A lysine, flanked by a valine and isoleucines on a helix near the N terminus, places a positive charge amid hydrophobic side chains on the surface of the primosomal protein from Vibrio. This protein is the target, and the binder is a two-helix minibinder of 68 residues. All structures here are modelled, and their implications for binding are estimates that no experiment has checked.

The target sequence is: MDNQKIEQVKTKIMAELLRLNAIEAKCVLNHVSQAIQQGSLSANVDLKPTKRKSRVELDRELYEFILSLDLDFLTQKDVRAACIAKFGSKRTPSRTSLNRAFRVGIFDK

The starting binder, which serves as the first lead, is: SNYEKRKKAFLKFLLRIIDNLFSRAIKLFEKLRKAKSGKEAKEIRKRLVSIFNKMMDIYDIIIEVEQQ

Co-folded model of the target and the binder:
């Protein structure tokens, strides 16, 4: 019944995710998860103010910047602090996201 | 090469997992929009966060695989 409409919406969203690289896609998913936790997507009575905009964007600049750092001598906390200084806190991945990125090896040369 | 074929097949499998998780998330978003209490909404949001965490874990694997 509504399954065809749901499939059309899913296909559109999936196509948009596939246009992003995997790091960008993961960061988008993280921002959606944060919005869900804060109740910004609540369908019922929600006392939270409306969010006007999200300006955090994932881009290749963040990834290339992290690769440019001397990672052998920096802690993950140091890397995150450097990202905040360069791009601001809103654009910088969370400690959990950075920890996973290092654990899976996306910054290994 | 056989390695490159296996790599592409594994990436395709991982993206199929993402597709399935996304289908489940969309259905939960519909339920969240229709939630009649804050308690119900909170439970649905917990399920959504869990699904998004799984998708992010899958993307961690995709990132690792794509380095090769």

The first variant carries Q67V, near the end of the binder's second helix. The starting design cannot be placed reliably on the target, so Q67 has no known partners. Predicted binding after the swap remains comparable. The variant is no easier to place, and the starting design stays the current lead.

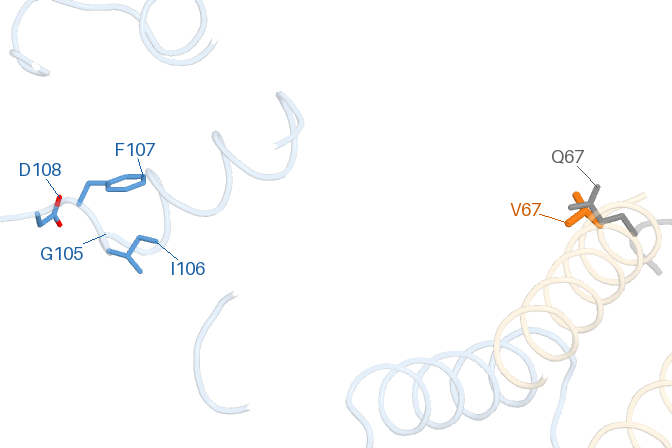
Q67V near target residues G105, I106, F107 and D108, with the old side chain in gray, the new one in orange and the target's residues in blue. In every panel, a dashed line is a polar contact in that particular model; the text counts only contacts that most of the models share.

F22K+F52L changes a phenylalanine on each binder helix, neither of which has assignable contacts. Introducing the pair brings a predicted decline in binding, and the pose remains uncertain. Trading aromatic rings for a charge and a smaller side chain may remove useful hydrophobic surface, but the swaps cannot be judged separately. Both are discarded.

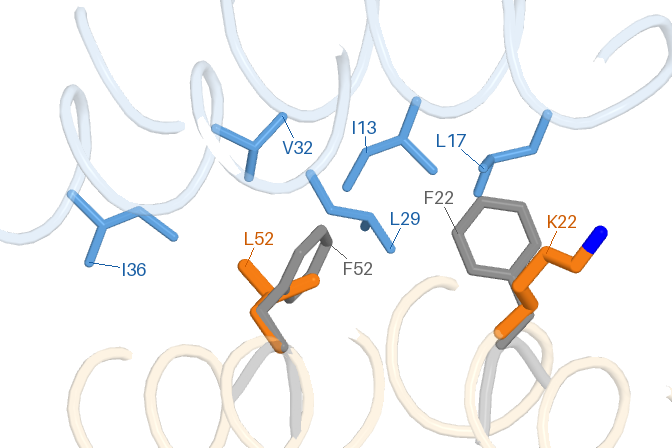
F22K+F52L with target residues I13, L17, L29, V32 and I36.

K34R exchanges one basic residue for another late in the first helix, where the lysine's partners are likewise unknown. Computed binding moves in neither direction. The swap preserves the charge and leaves the docking unresolved, and it is not kept.

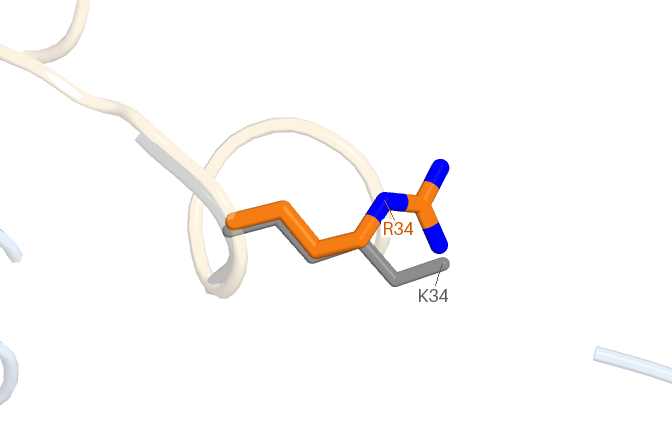
K34R, with no target residue close enough to be drawn.

E30V replaces a first-helix glutamate, also without defined contacts, with a small hydrophobic residue. Given this swap, predicted binding rises. The binder now adopts a credible pose, yet its V30 makes no lasting contact with the target, so direct packing does not explain the gain. Removing a charge from the edge of a hydrophobic face may help that face settle against the target. E30V enters the current lead.

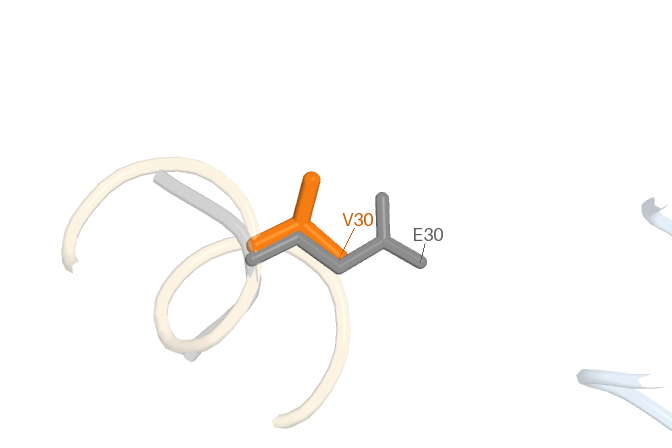
Position 30 of the binder in E30V, with no target residue near enough to show.

F29Q alters the neighboring position, where the binder's phenylalanine rests against target I36. The variant is predicted to lose affinity, and it no longer docks in a dependable way. A polar amide is a poor partner for an isoleucine, and the ring probably supplies hydrophobic cover that glutamine cannot. F29 is retained.

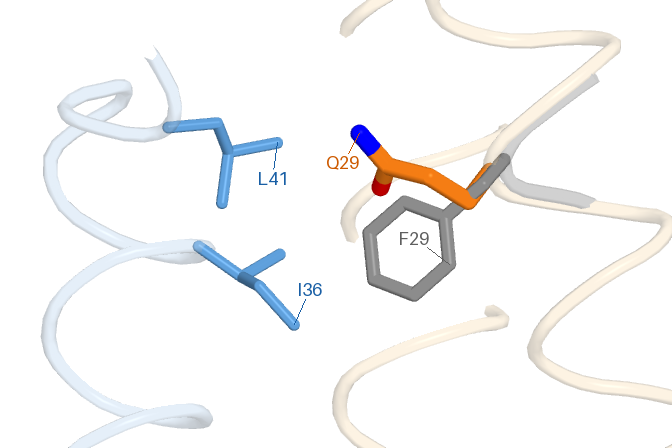
F29Q beside target residues I36 and L41.

K39R falls near the start of the second helix, at a lysine with no persistent target contact. The swap leaves expected affinity as it is. The arginine also fails to find a steady partner, as might be expected outside the binding face, and the current lead is unchanged.

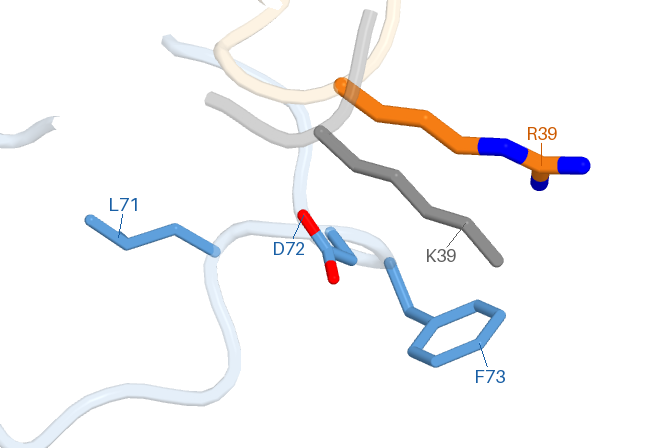
K39R with target residues L71, D72 and F73.

Y59R replaces a second-helix tyrosine that lies against target A22, A25 and L29. Predicted binding deteriorates sharply, and the binder loses its defined pose. Alanines leave a shallow, nonpolar surface that a flat ring can cover well. Arginine would put a flexible, charged group there, close to the target's own positive K26, which plausibly accounts for the loss. Y59 stays.

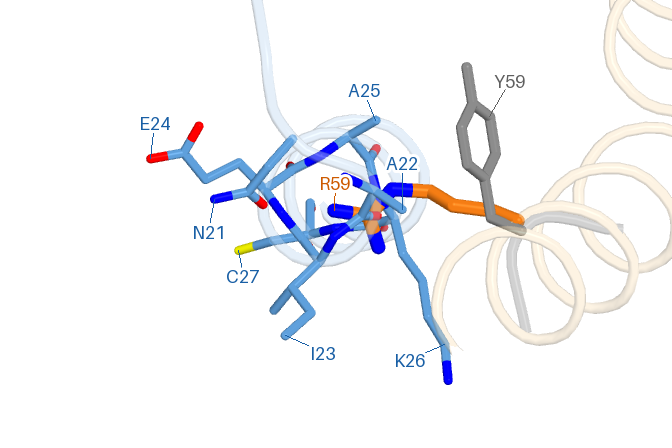
Y59R against the target stretch from N21 to C27, including A22, A25 and K26.

F22L changes a first-helix ring that contacts target K10, I13 and M14. With leucine introduced, the models show a large improvement in binding. L22 touches the same residues, while binder I26 gains contact with target I13 and binder V30 reaches target M1. A hydrogen bond from binder S23 to target K10 is lost. The likely explanation is that a smaller side chain, still hydrophobic, lets the helix seat more closely along the target. This would also fit the earlier decline with lysine here, although that variant carried a second swap. F22L joins E30V in the current lead.

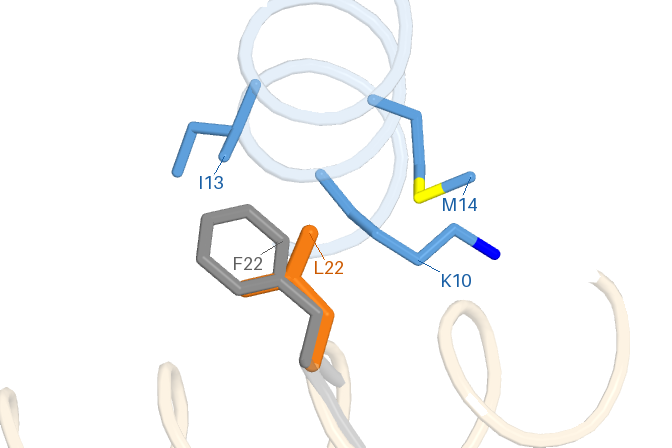
F22L among target residues K10, I13 and M14.

I18V shortens a side chain one turn earlier on the same helix, where the binder's isoleucine touches target M14. Modelled binding shifts neither up nor down. Valine still reaches M14, suggesting that the extra carbon contributes little, and the current lead keeps I18.

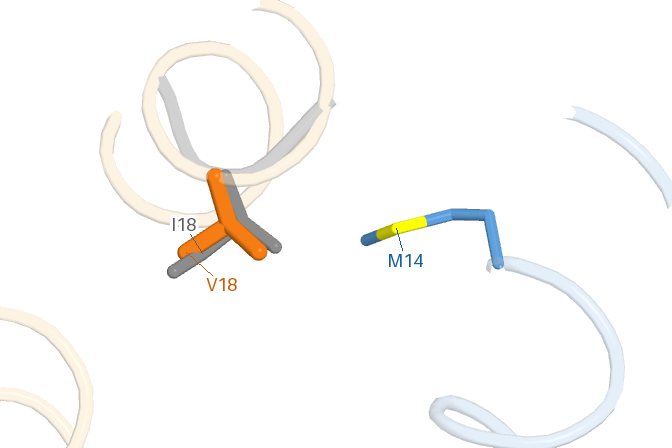
I18V next to target M14.

D19S+I26L combines two first-helix swaps. Binder D19 lies against target K10 and forms a salt bridge with it, while binder I26 contacts target I6, V9, K10 and I13. With both swaps made, predicted binding rises. S19 hydrogen-bonds to K10 and also touches target M14, L26 keeps the isoleucine's partners, and binder S23 gains a hydrogen bond to target E7. The salt bridge thus appears dispensable in this setting. Serine may fit more easily between K10 and M14, and leucine may suit the helix and its hydrophobic patch better, but neither swap is tested alone. Both are carried forward.

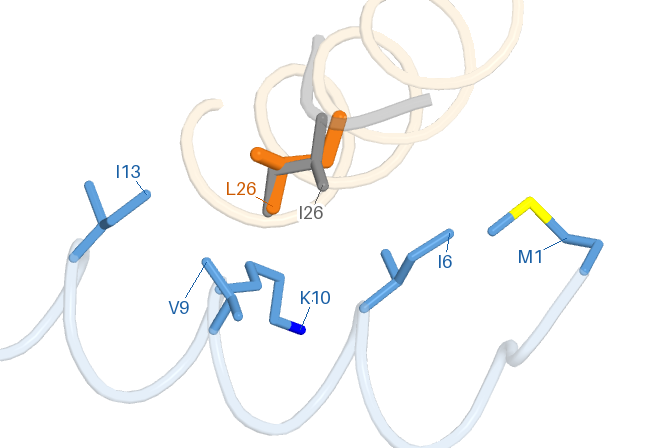
The I26L swap of this pair, with target residues M1, I6, V9, K10 and I13.

K39R is now tried on the updated lead, in which the binder's K39 still lacks a stable partner. The variant keeps its predicted affinity. R39 makes no sustained contact either, so the changes on the first helix seem not to have given this position a role. The swap is set aside.

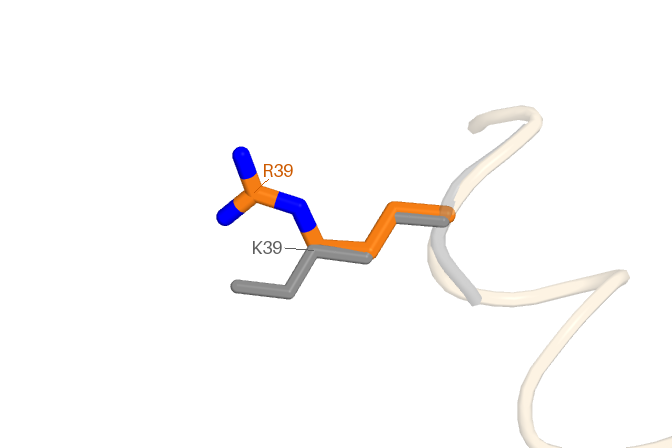
K39R, with no target residue within drawing distance.

K39R+K42R converts two nearby second-helix lysines, neither in regular contact with the target. The pair leaves computed affinity essentially unaltered. The pose shifts, but neither arginine settles onto the target, and the contacts offer no reason for the movement. The current lead stands.

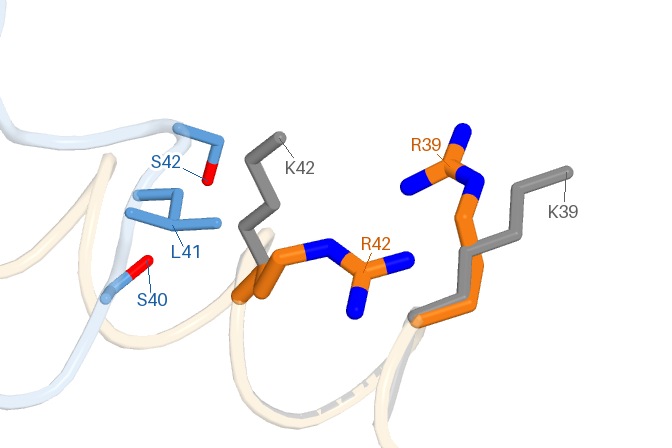
K39R+K42R with target residues S40, L41 and S42.

K27R modifies a first-helix lysine that only grazes target N3 and I6. Binding after this swap is predicted to remain comparable. The arginine does engage more fully, hydrogen-bonding to N3 and lying against I6. A hydrogen bond at the exposed rim competes with water, however, and may bring little net benefit. The swap is not adopted.

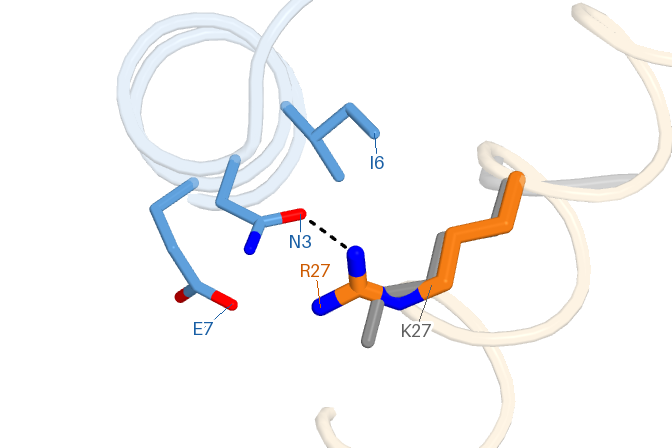
K27R near target residues N3, I6 and E7.

K39R+S50R places arginines at two second-helix positions that have no consistent target contact in the current lead. Introducing them produces no appreciable shift in predicted binding. R39 now touches target D72, though without a salt bridge, and R50 remains unengaged. Such a peripheral contact seems too weak to matter, and neither swap is kept.

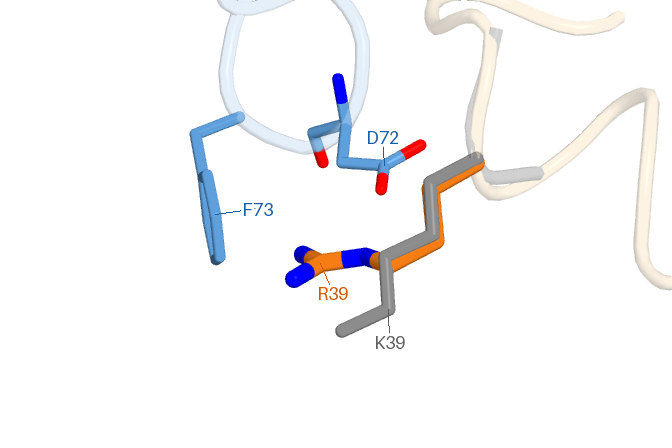
The K39R swap of this pair, with target residues D72 and F73.

M56V shortens a second-helix side chain that rests on target K26, L29 and N30. The expected effect on binding is neutral. Valine keeps these partners, and the surrounding contacts rearrange: binder N53 hydrogen-bonds to target S33, binder Y59 and I63 reach target K26, and binder I62 leaves target A22. The gains and the loss may offset each other. The current lead retains M56.

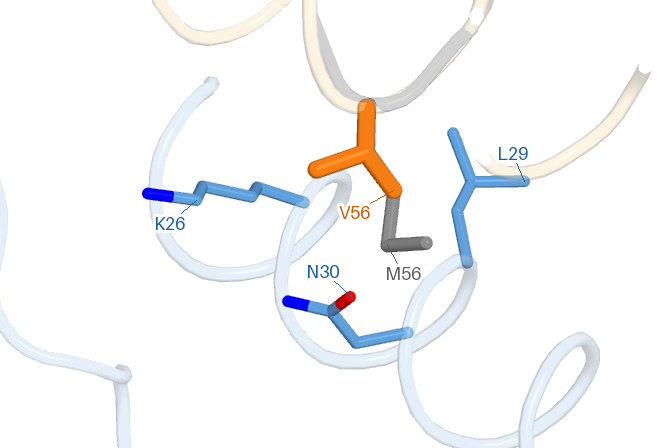
M56V facing target residues K26, L29 and N30.

M56I puts a somewhat larger branched residue in place of the same methionine, over target K26, L29 and N30. Given this swap, modelled binding stays level. Isoleucine preserves those contacts, and binder I62 again parts from target A22. Since methionine, valine and isoleucine fare alike, the position appears to accept hydrophobic side chains of varied shape. This swap is also left out.

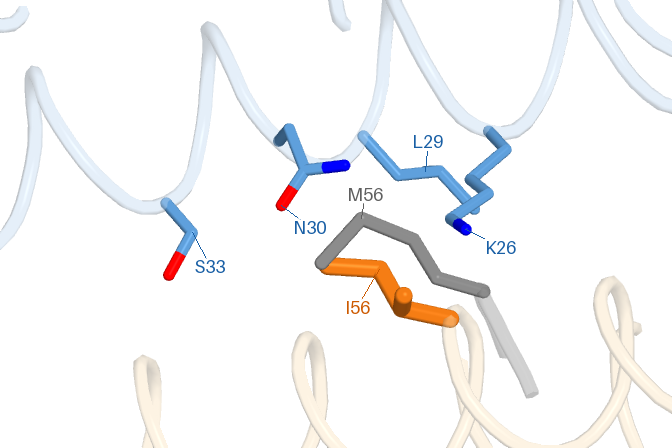
M56I with target residues K26, L29, N30 and S33.

L48I changes the branching of a second-helix leucine that touches target I36. The variant holds its predicted affinity. I48 still meets I36, and binder V30 picks up a contact with target I6, without evident benefit. Either isomer seems to provide adequate cover here, and the current lead keeps L48.

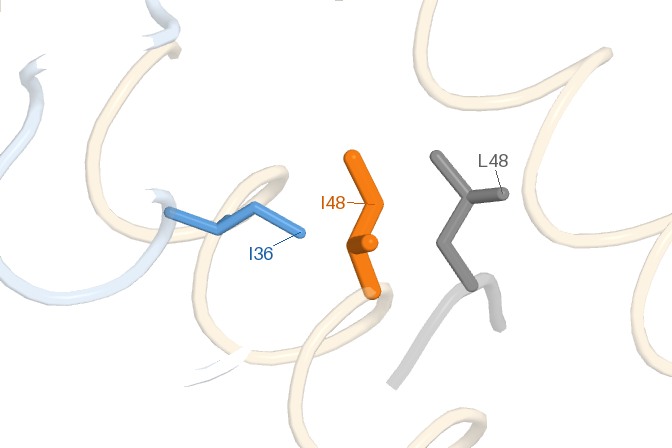
L48I beside target I36.

The best design overall is therefore the starting binder with D19S+F22L+I26L+E30V. Its predicted binding is far better than that of the start, and its interface is modelled with confidence.

Its sequence is: SNYEKRKKAFLKFLLRIISNLLSRALKLFVKLRKAKSGKEAKEIRKRLVSIFNKMMDIYDIIIEVEQQ

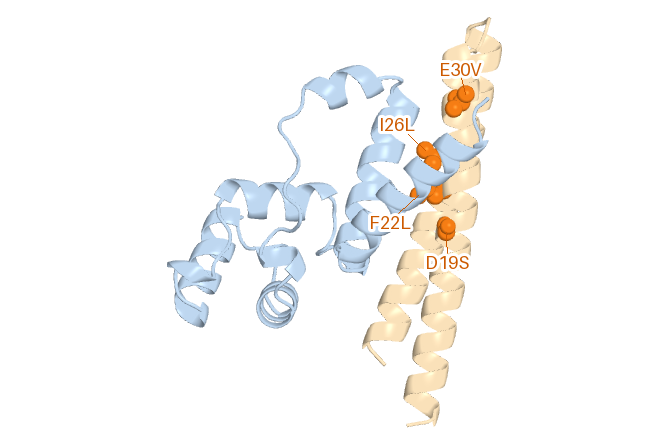
The whole final complex, with the target in pale blue, the binder in pale orange and the side chains that differ from the start as orange spheres.

The predictions favor a binder that covers two mostly hydrophobic helical surfaces of this target and offers polar groups to the charges along them. On the target helix bearing I6, V9, K10, I13 and M14, the central contacts come from binder L22 and L26. Leucine is strongly preferred to phenylalanine at position 22, whereas position 18 accepts isoleucine or valine. Binder S19 and S23 supply hydrogen bonds to target K10 and E7, although the support for S19 and L26 comes only from their joint introduction. At binder position 30, near target M1, valine is favored over glutamate.

On the target helix running from A22 to Q37, the models favor keeping the binder's aromatic residues: Y59 over A22, A25 and L29, and F29 against I36 and nearby L41. Binder F52 covers target L29, V32, S33 and I36, and binder D60 forms a salt bridge with target K26, but the value of each is inferred mainly from the modelled structure. Binder positions 48 and 56 tolerate the aliphatic alternatives tried. The changes to avoid are polar or charged replacements within the hydrophobic face, above all arginine at position 59 and also glutamine at position 29. Arginines added around the periphery bring no predicted advantage, even where they make new contacts.